Researcher: How does a nanobody grip a surface where aromatic and methionine side chains lie among acidic ones? It has to cover the greasy parts without leaving buried charges unpartnered. The site belongs to an SMI1/KNR4 family protein from Ignatzschineriaceae.

Target: MSFITNLLNTYQFPSRDVDALGNFISRDGFVILEQEEFESMMSFFSEYPDDFSELLPIMMDNNSNYICVYHAGKHQYQVALLNHDEMDLSPVFSSIYELIAVIQRHPECYDIEDILSNM

Starting nanobody: EVQLVESGGGLVQPGGSLRLSCAASGGSFKYSAMGWFRQAPGKEREFVAAIRWSNGDTAYADSVKGRFTISADNSKNTAYLQMNSLKPEDTAVYYCAKIFPVDIVDWGQGTLVTVSS

Modeller: The structures and binding effects here, however plausible, are computed rather than measured. Numbering is sequential along each chain. Mutations are always in the binder, and the residues it touches are the target's.

Researcher: In CDR3, F100 rests against target F44, L82, H84 and M87, while V102 has no steady partner. What happens to affinity with F100->W and V102->N?

Modeller: Predicted affinity rises, and both are kept. W100 retains those contacts and hydrogen-bonds to the S64 backbone, while N102 bonds to S40 and Y66. The indole and amide offer polar groups the old residues lacked, so either could be responsible.

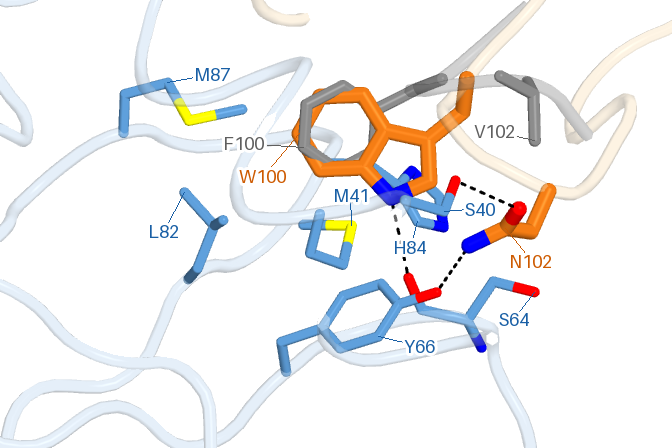
F100->W and V102->N near target S40, S64 and Y66, with old side chains gray, new ones orange and target residues blue. Dashes in these pictures mark polar contacts in a single prediction; the discussion ignores those that don't recur across predictions.

Researcher: Y31 in CDR1 touches F44, Y48, F52 and M87 and bonds to D51. P101 in CDR3 touches M41 and F44. How does Y31->I with P101->L rank against the best design so far?

Modeller: Below it, by prediction. Both keep their hydrophobic partners, but I31 loses D51, and binder K98 loses its salt bridge to D85. The missing polar contacts may explain the drop.

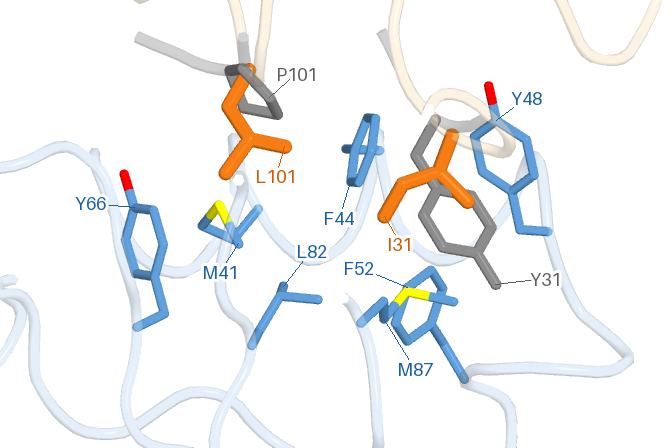
Y31->I and P101->L near target M41, F44, Y48 and F52.

Researcher: G27 in CDR1 grazes D85. Is G27->S, with P101->D beside M41 and F44, enhancing, neutral or detrimental?

Modeller: Strongly detrimental in the prediction, with no reliable pose. A carboxylate against hydrophobic residues on an acidic surface is a plausible cause.

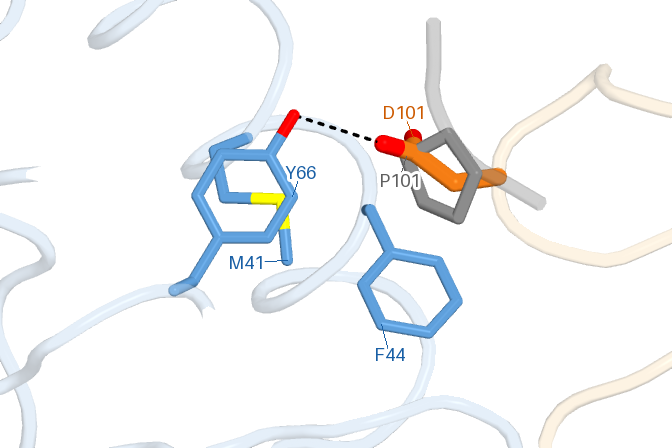
P101->D near target M41, F44 and Y66.

Researcher: S54 in CDR2 bonds to Y48. Might S54->N, with P101->R at that same hydrophobic spot, bind more poorly?

Modeller: No, predicted binding is similar, and neither is kept. N54 still bonds to Y48. R101 makes a salt bridge with E37 and bonds to S40 and Y66, but binder N102 loses those same bonds, suggesting an even trade.

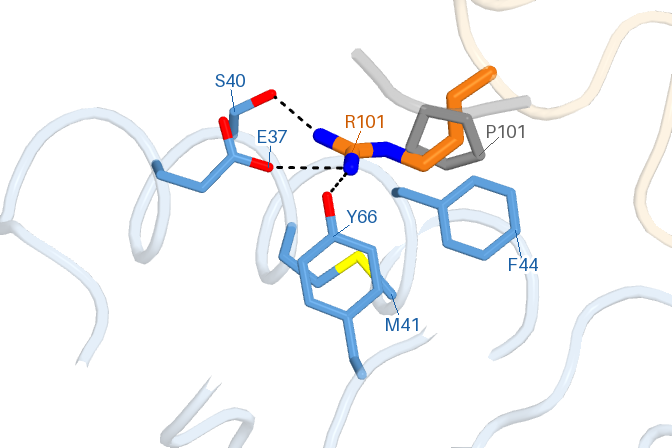
P101->R near target E37, S40 and Y66.

Researcher: N102 bonds to S40 and Y66, and its neighbour D103 to S64. Are N102->S and D103->L bad news?

Modeller: Yes, modelled binding suffers badly, and no dependable pose emerges. Shortening one polar side chain and making the other greasy may undo those bonds.

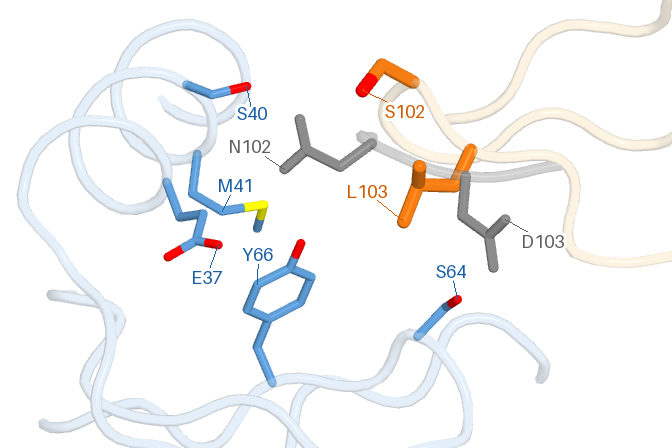
N102->S and D103->L near target S40, S64 and Y66.

Researcher: S28 in CDR1 bonds backbone to backbone with D85, and V105 in CDR3 leans on H84. What do S28->K and V105->F do to affinity?

Modeller: Computed affinity falls. K28 touches M87 and F105 adds N63 and S64, but the backbone bond disappears, as does binder N102's bond to S40. The extra packing apparently cannot compensate.

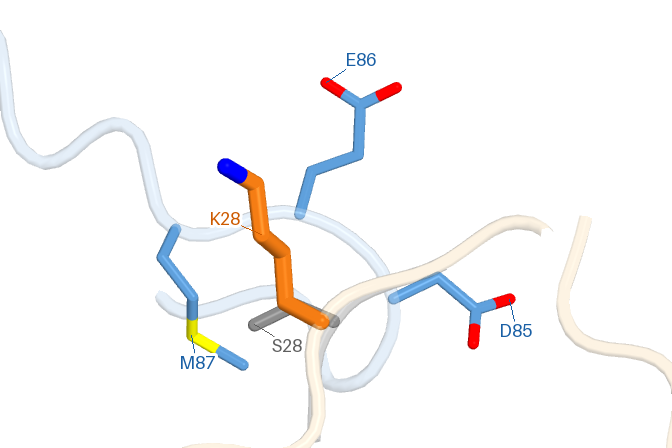
S28->K near target D85, E86 and M87.

Researcher: K98 in CDR3 pairs with D85 and bonds to the H84 backbone, while N102 holds S40 and Y66. Where does K98->N with N102->F rank?

Modeller: Below the best design so far in predicted binding. N98 has no steady partner, and F102 exchanges hydrogen bonds for packing against S40 and M41. Binder S28 also releases D85, so a looser hold on that acidic loop probably contributes.

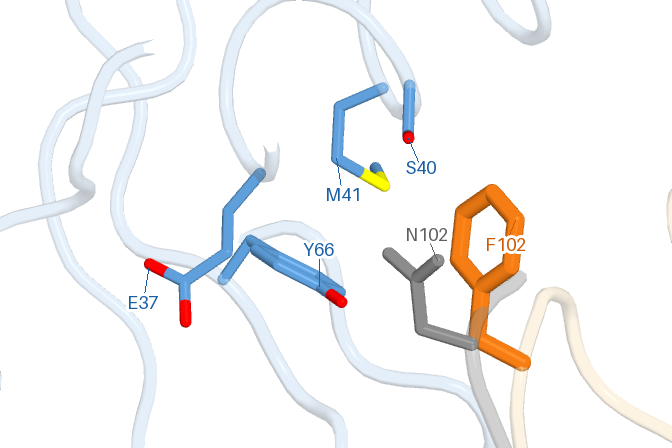
N102->F near target S40, M41 and Y66.

Researcher: Y31 lies among the target's aromatics, and P101 against M41 and F44. How would you classify Y31->N with P101->G?

Modeller: Enhancing, by prediction, and both carry forward. N31 keeps D51, Y48, F52 and M87 and adds a backbone hydrogen bond with Y48. G101 hardly touches the target, and binder S54 loses Y48, but binder S28, K30 and W100 gain contacts with E86, M87 and Y66, respectively. Smaller residues may let their neighbours settle closer.

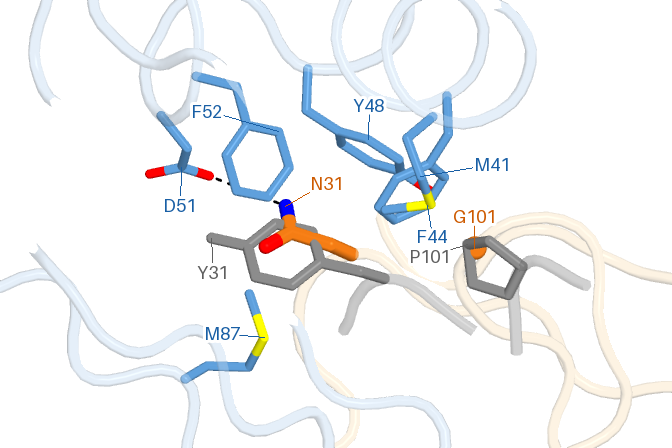
Y31->N and P101->G near target F44, Y48, D51 and M87.

Researcher: N31 now bonds to D51, and R52 in CDR2 pairs with E47 and bonds to Y48. Might N31->Y with R52->F bind more poorly?

Modeller: Yes, far poorer binding is expected, with no trustworthy pose. Tyrosine fits in earlier designs, so I suspect the loss of arginine's charge, though that change is not isolated.

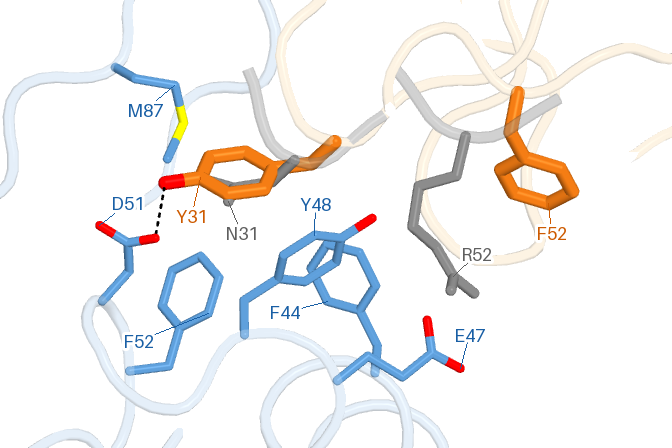
N31->Y and R52->F near target E47, Y48 and D51.

Researcher: With N31 bonded to D51 and N102 to S40, is N31->Y plus N102->R bad news?

Modeller: Yes, predicted binding drops sharply. Y31 still bonds to D51, but binder K30 loses its salt bridge there, and R102 merely rests against S40. The two bulkier residues may disturb the polar contacts around them.

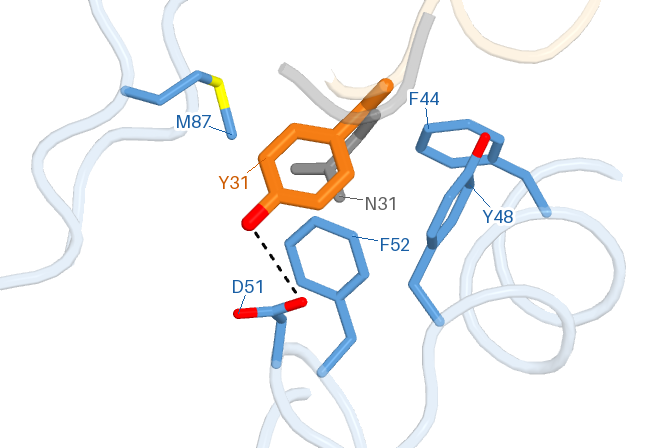
N31->Y near target F44, Y48 and D51.

Researcher: S28 lies along D85, E86 and M87, and N31 bonds to Y48 and D51. What happens with S28->N and N31->L?

Modeller: Predicted affinity falls steeply, and the placement is too uncertain to read contacts. Leucine's side chain cannot bond to D51, which may be part of it.

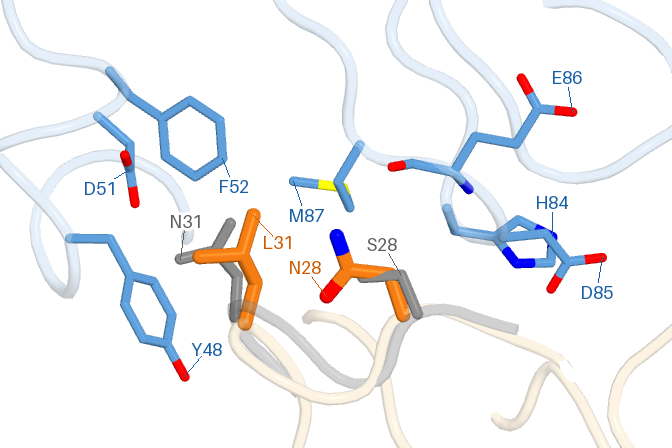
S28->N and N31->L laid onto the earlier design's pose, near target D51, D85 and M87.

Researcher: How does N31->F with R52->W rank, replacing partners of D51 and E47?

Modeller: Far below the best design so far, as modelled, without a convincing pose. These rings are presumably poor substitutes for an amide and a positive charge facing two carboxylates.

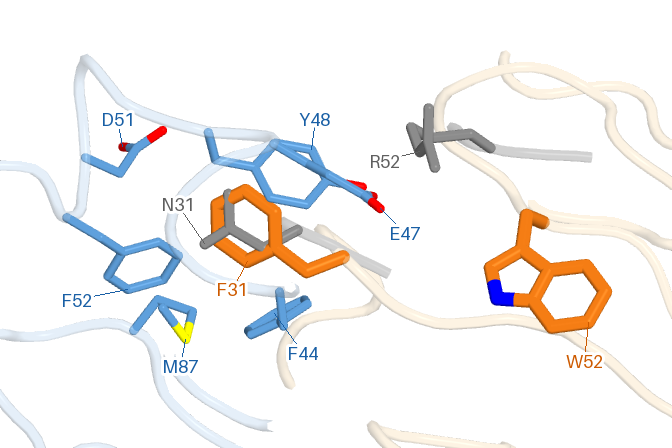
N31->F and R52->W near target E47, Y48 and D51.

Researcher: N102 bonds to S40, and D106 in CDR3 sits near the similarly charged D85. Are N102->Y and D106->H enhancing, neutral or detrimental?

Modeller: Enhancing in the prediction, and both are kept. Y102 lies against F44 and bonds to E47, while H106 bonds to D85, which binder framework residue V2 now touches too. Added packing and relief of repulsion could both help.

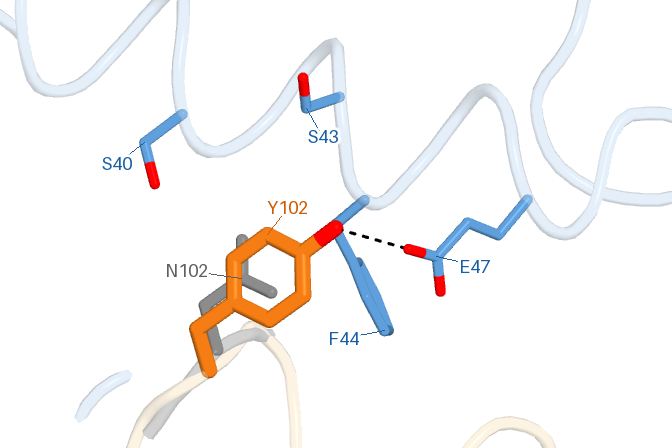
N102->Y near target S40, F44 and E47.

Researcher: N31 still bonds to D51, and D103 now sits near the acidic E37. Might N31->Y with D103->N bind more poorly?

Modeller: Yes, poorer binding is expected. Y31 keeps D51 and N103 bonds to Y66, but binder K30 loses D51, W100 loses L82 and Y102 loses its bond to E47. Those losses seem to outweigh removing a like charge.

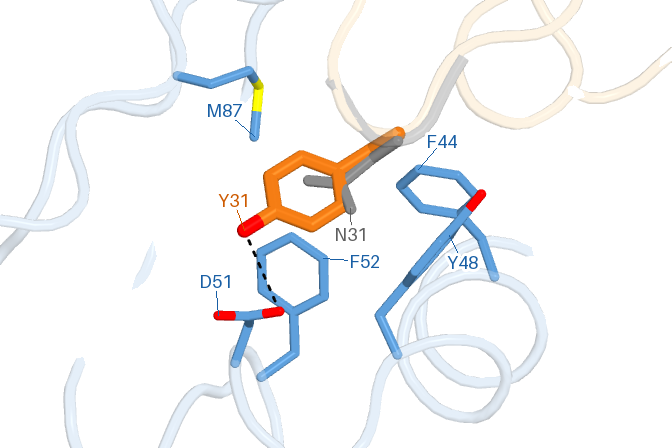
N31->Y near target Y48, D51 and F52.

Researcher: G27 brushes D85, and D103 remains near E37. Are G27->A and D103->T bad news?

Modeller: No, predicted binding is about the same, and neither is kept. A27 rests on D85, while T103 has no steady partner. The repulsion from E37 may be minor.

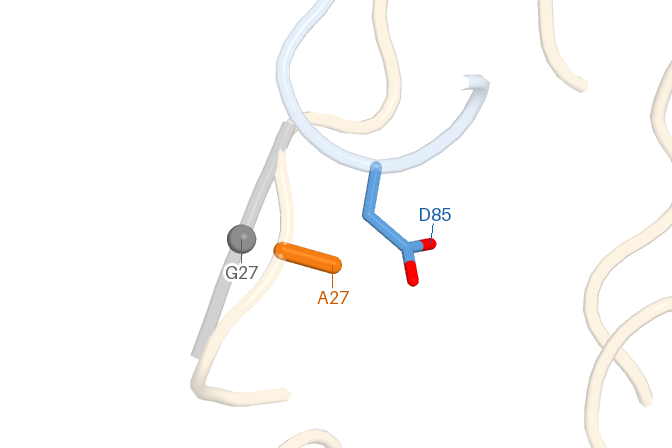
G27->A near target D85.

Researcher: S32 in CDR1 skims Y48, while W100 contacts M41, F44, Y66, L82, H84 and M87. What do S32->L and W100->A do to affinity?

Modeller: Computed affinity falls a long way, with no credible pose. Removing the indole probably empties the hydrophobic centre, though leucine could also crowd the interface.

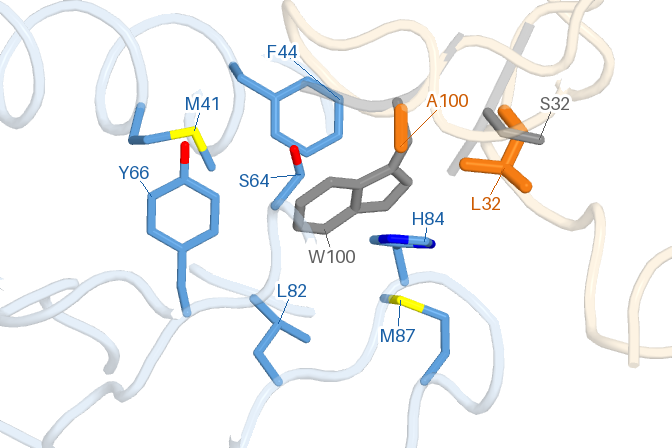
S32->L and W100->A laid onto the earlier design's pose, near target F44, Y66, L82 and M87.

Researcher: S28 holds D85, E86 and M87, and N31 holds Y48, D51, F52 and M87. Where does S28->N with N31->Y rank?

Modeller: Below the best design so far, by prediction. N28 keeps the backbone bond but loses E86. Y31 gains F44, while binder Y102 loses both F44 and its bond to E47, so the two tyrosines may compete.

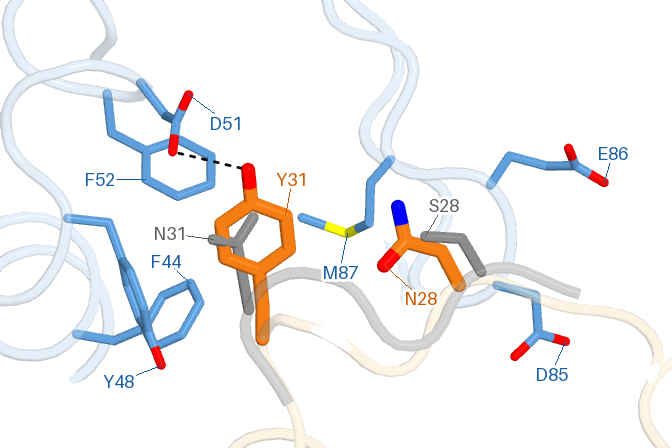
S28->N and N31->Y near target F44, D51, D85 and E86.

Researcher: G27 just reaches D85, and Y102 engages F44 and E47. How would you classify G27->N with Y102->M?

Modeller: Strongly detrimental to predicted binding. N27 touches D85 and E86, but M102 contacts only S40, and binder S28 and N31 lose some packing. Both the missing phenol and a shifted CDR1 may matter.

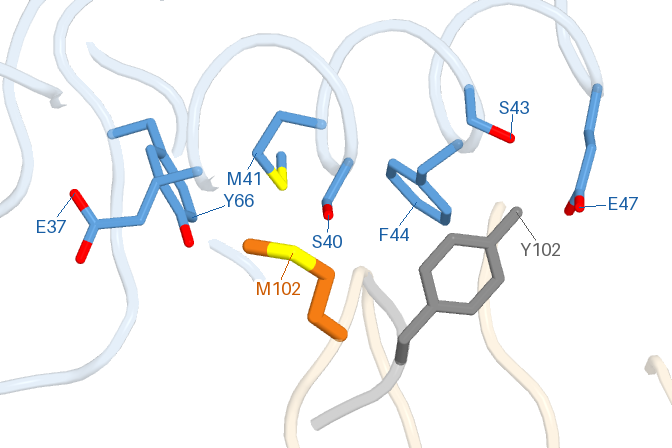
Y102->M near target S40, F44 and E47.

Researcher: Which design comes out best overall?

Modeller: The one carrying Y31->N, F100->W, P101->G, V102->Y and D106->H. It is predicted to bind far better than the start, with moderate confidence in its interface.

Its sequence: EVQLVESGGGLVQPGGSLRLSCAASGGSFKNSAMGWFRQAPGKEREFVAAIRWSNGDTAYADSVKGRFTISADNSKNTAYLQMNSLKPEDTAVYYCAKIWGYDIVHWGQGTLVTVSS

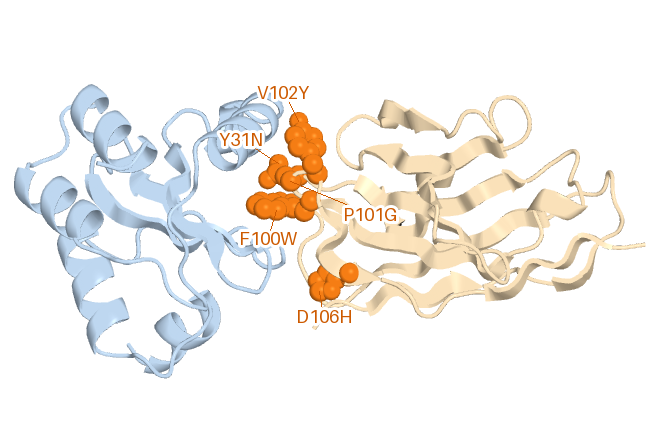
The whole final complex, with the target pale blue, the binder pale orange and side chains that differ from the start as orange spheres.

Researcher: What does this target want from a binder?

Modeller: Because the mutations come in pairs, individual roles are inferred. The predictions favor an aromatic centre, with binder W100 in the patch around target F44, L82 and M87, and binder Y102 spanning F44 and E47. Around it they favor partners for the target's acids: K30 and N31 for D51, R52 for E47, and K98, H106 and the S28 backbone for D85. Compact residues at binder positions 31 and 101 do well together.

They disfavor designs that strip away the central rings, put an acid at binder position 101, or give up the charges at 52 and 98. Added bulk that makes new contacts while displacing existing hydrogen bonds and salt bridges tends to rank lower.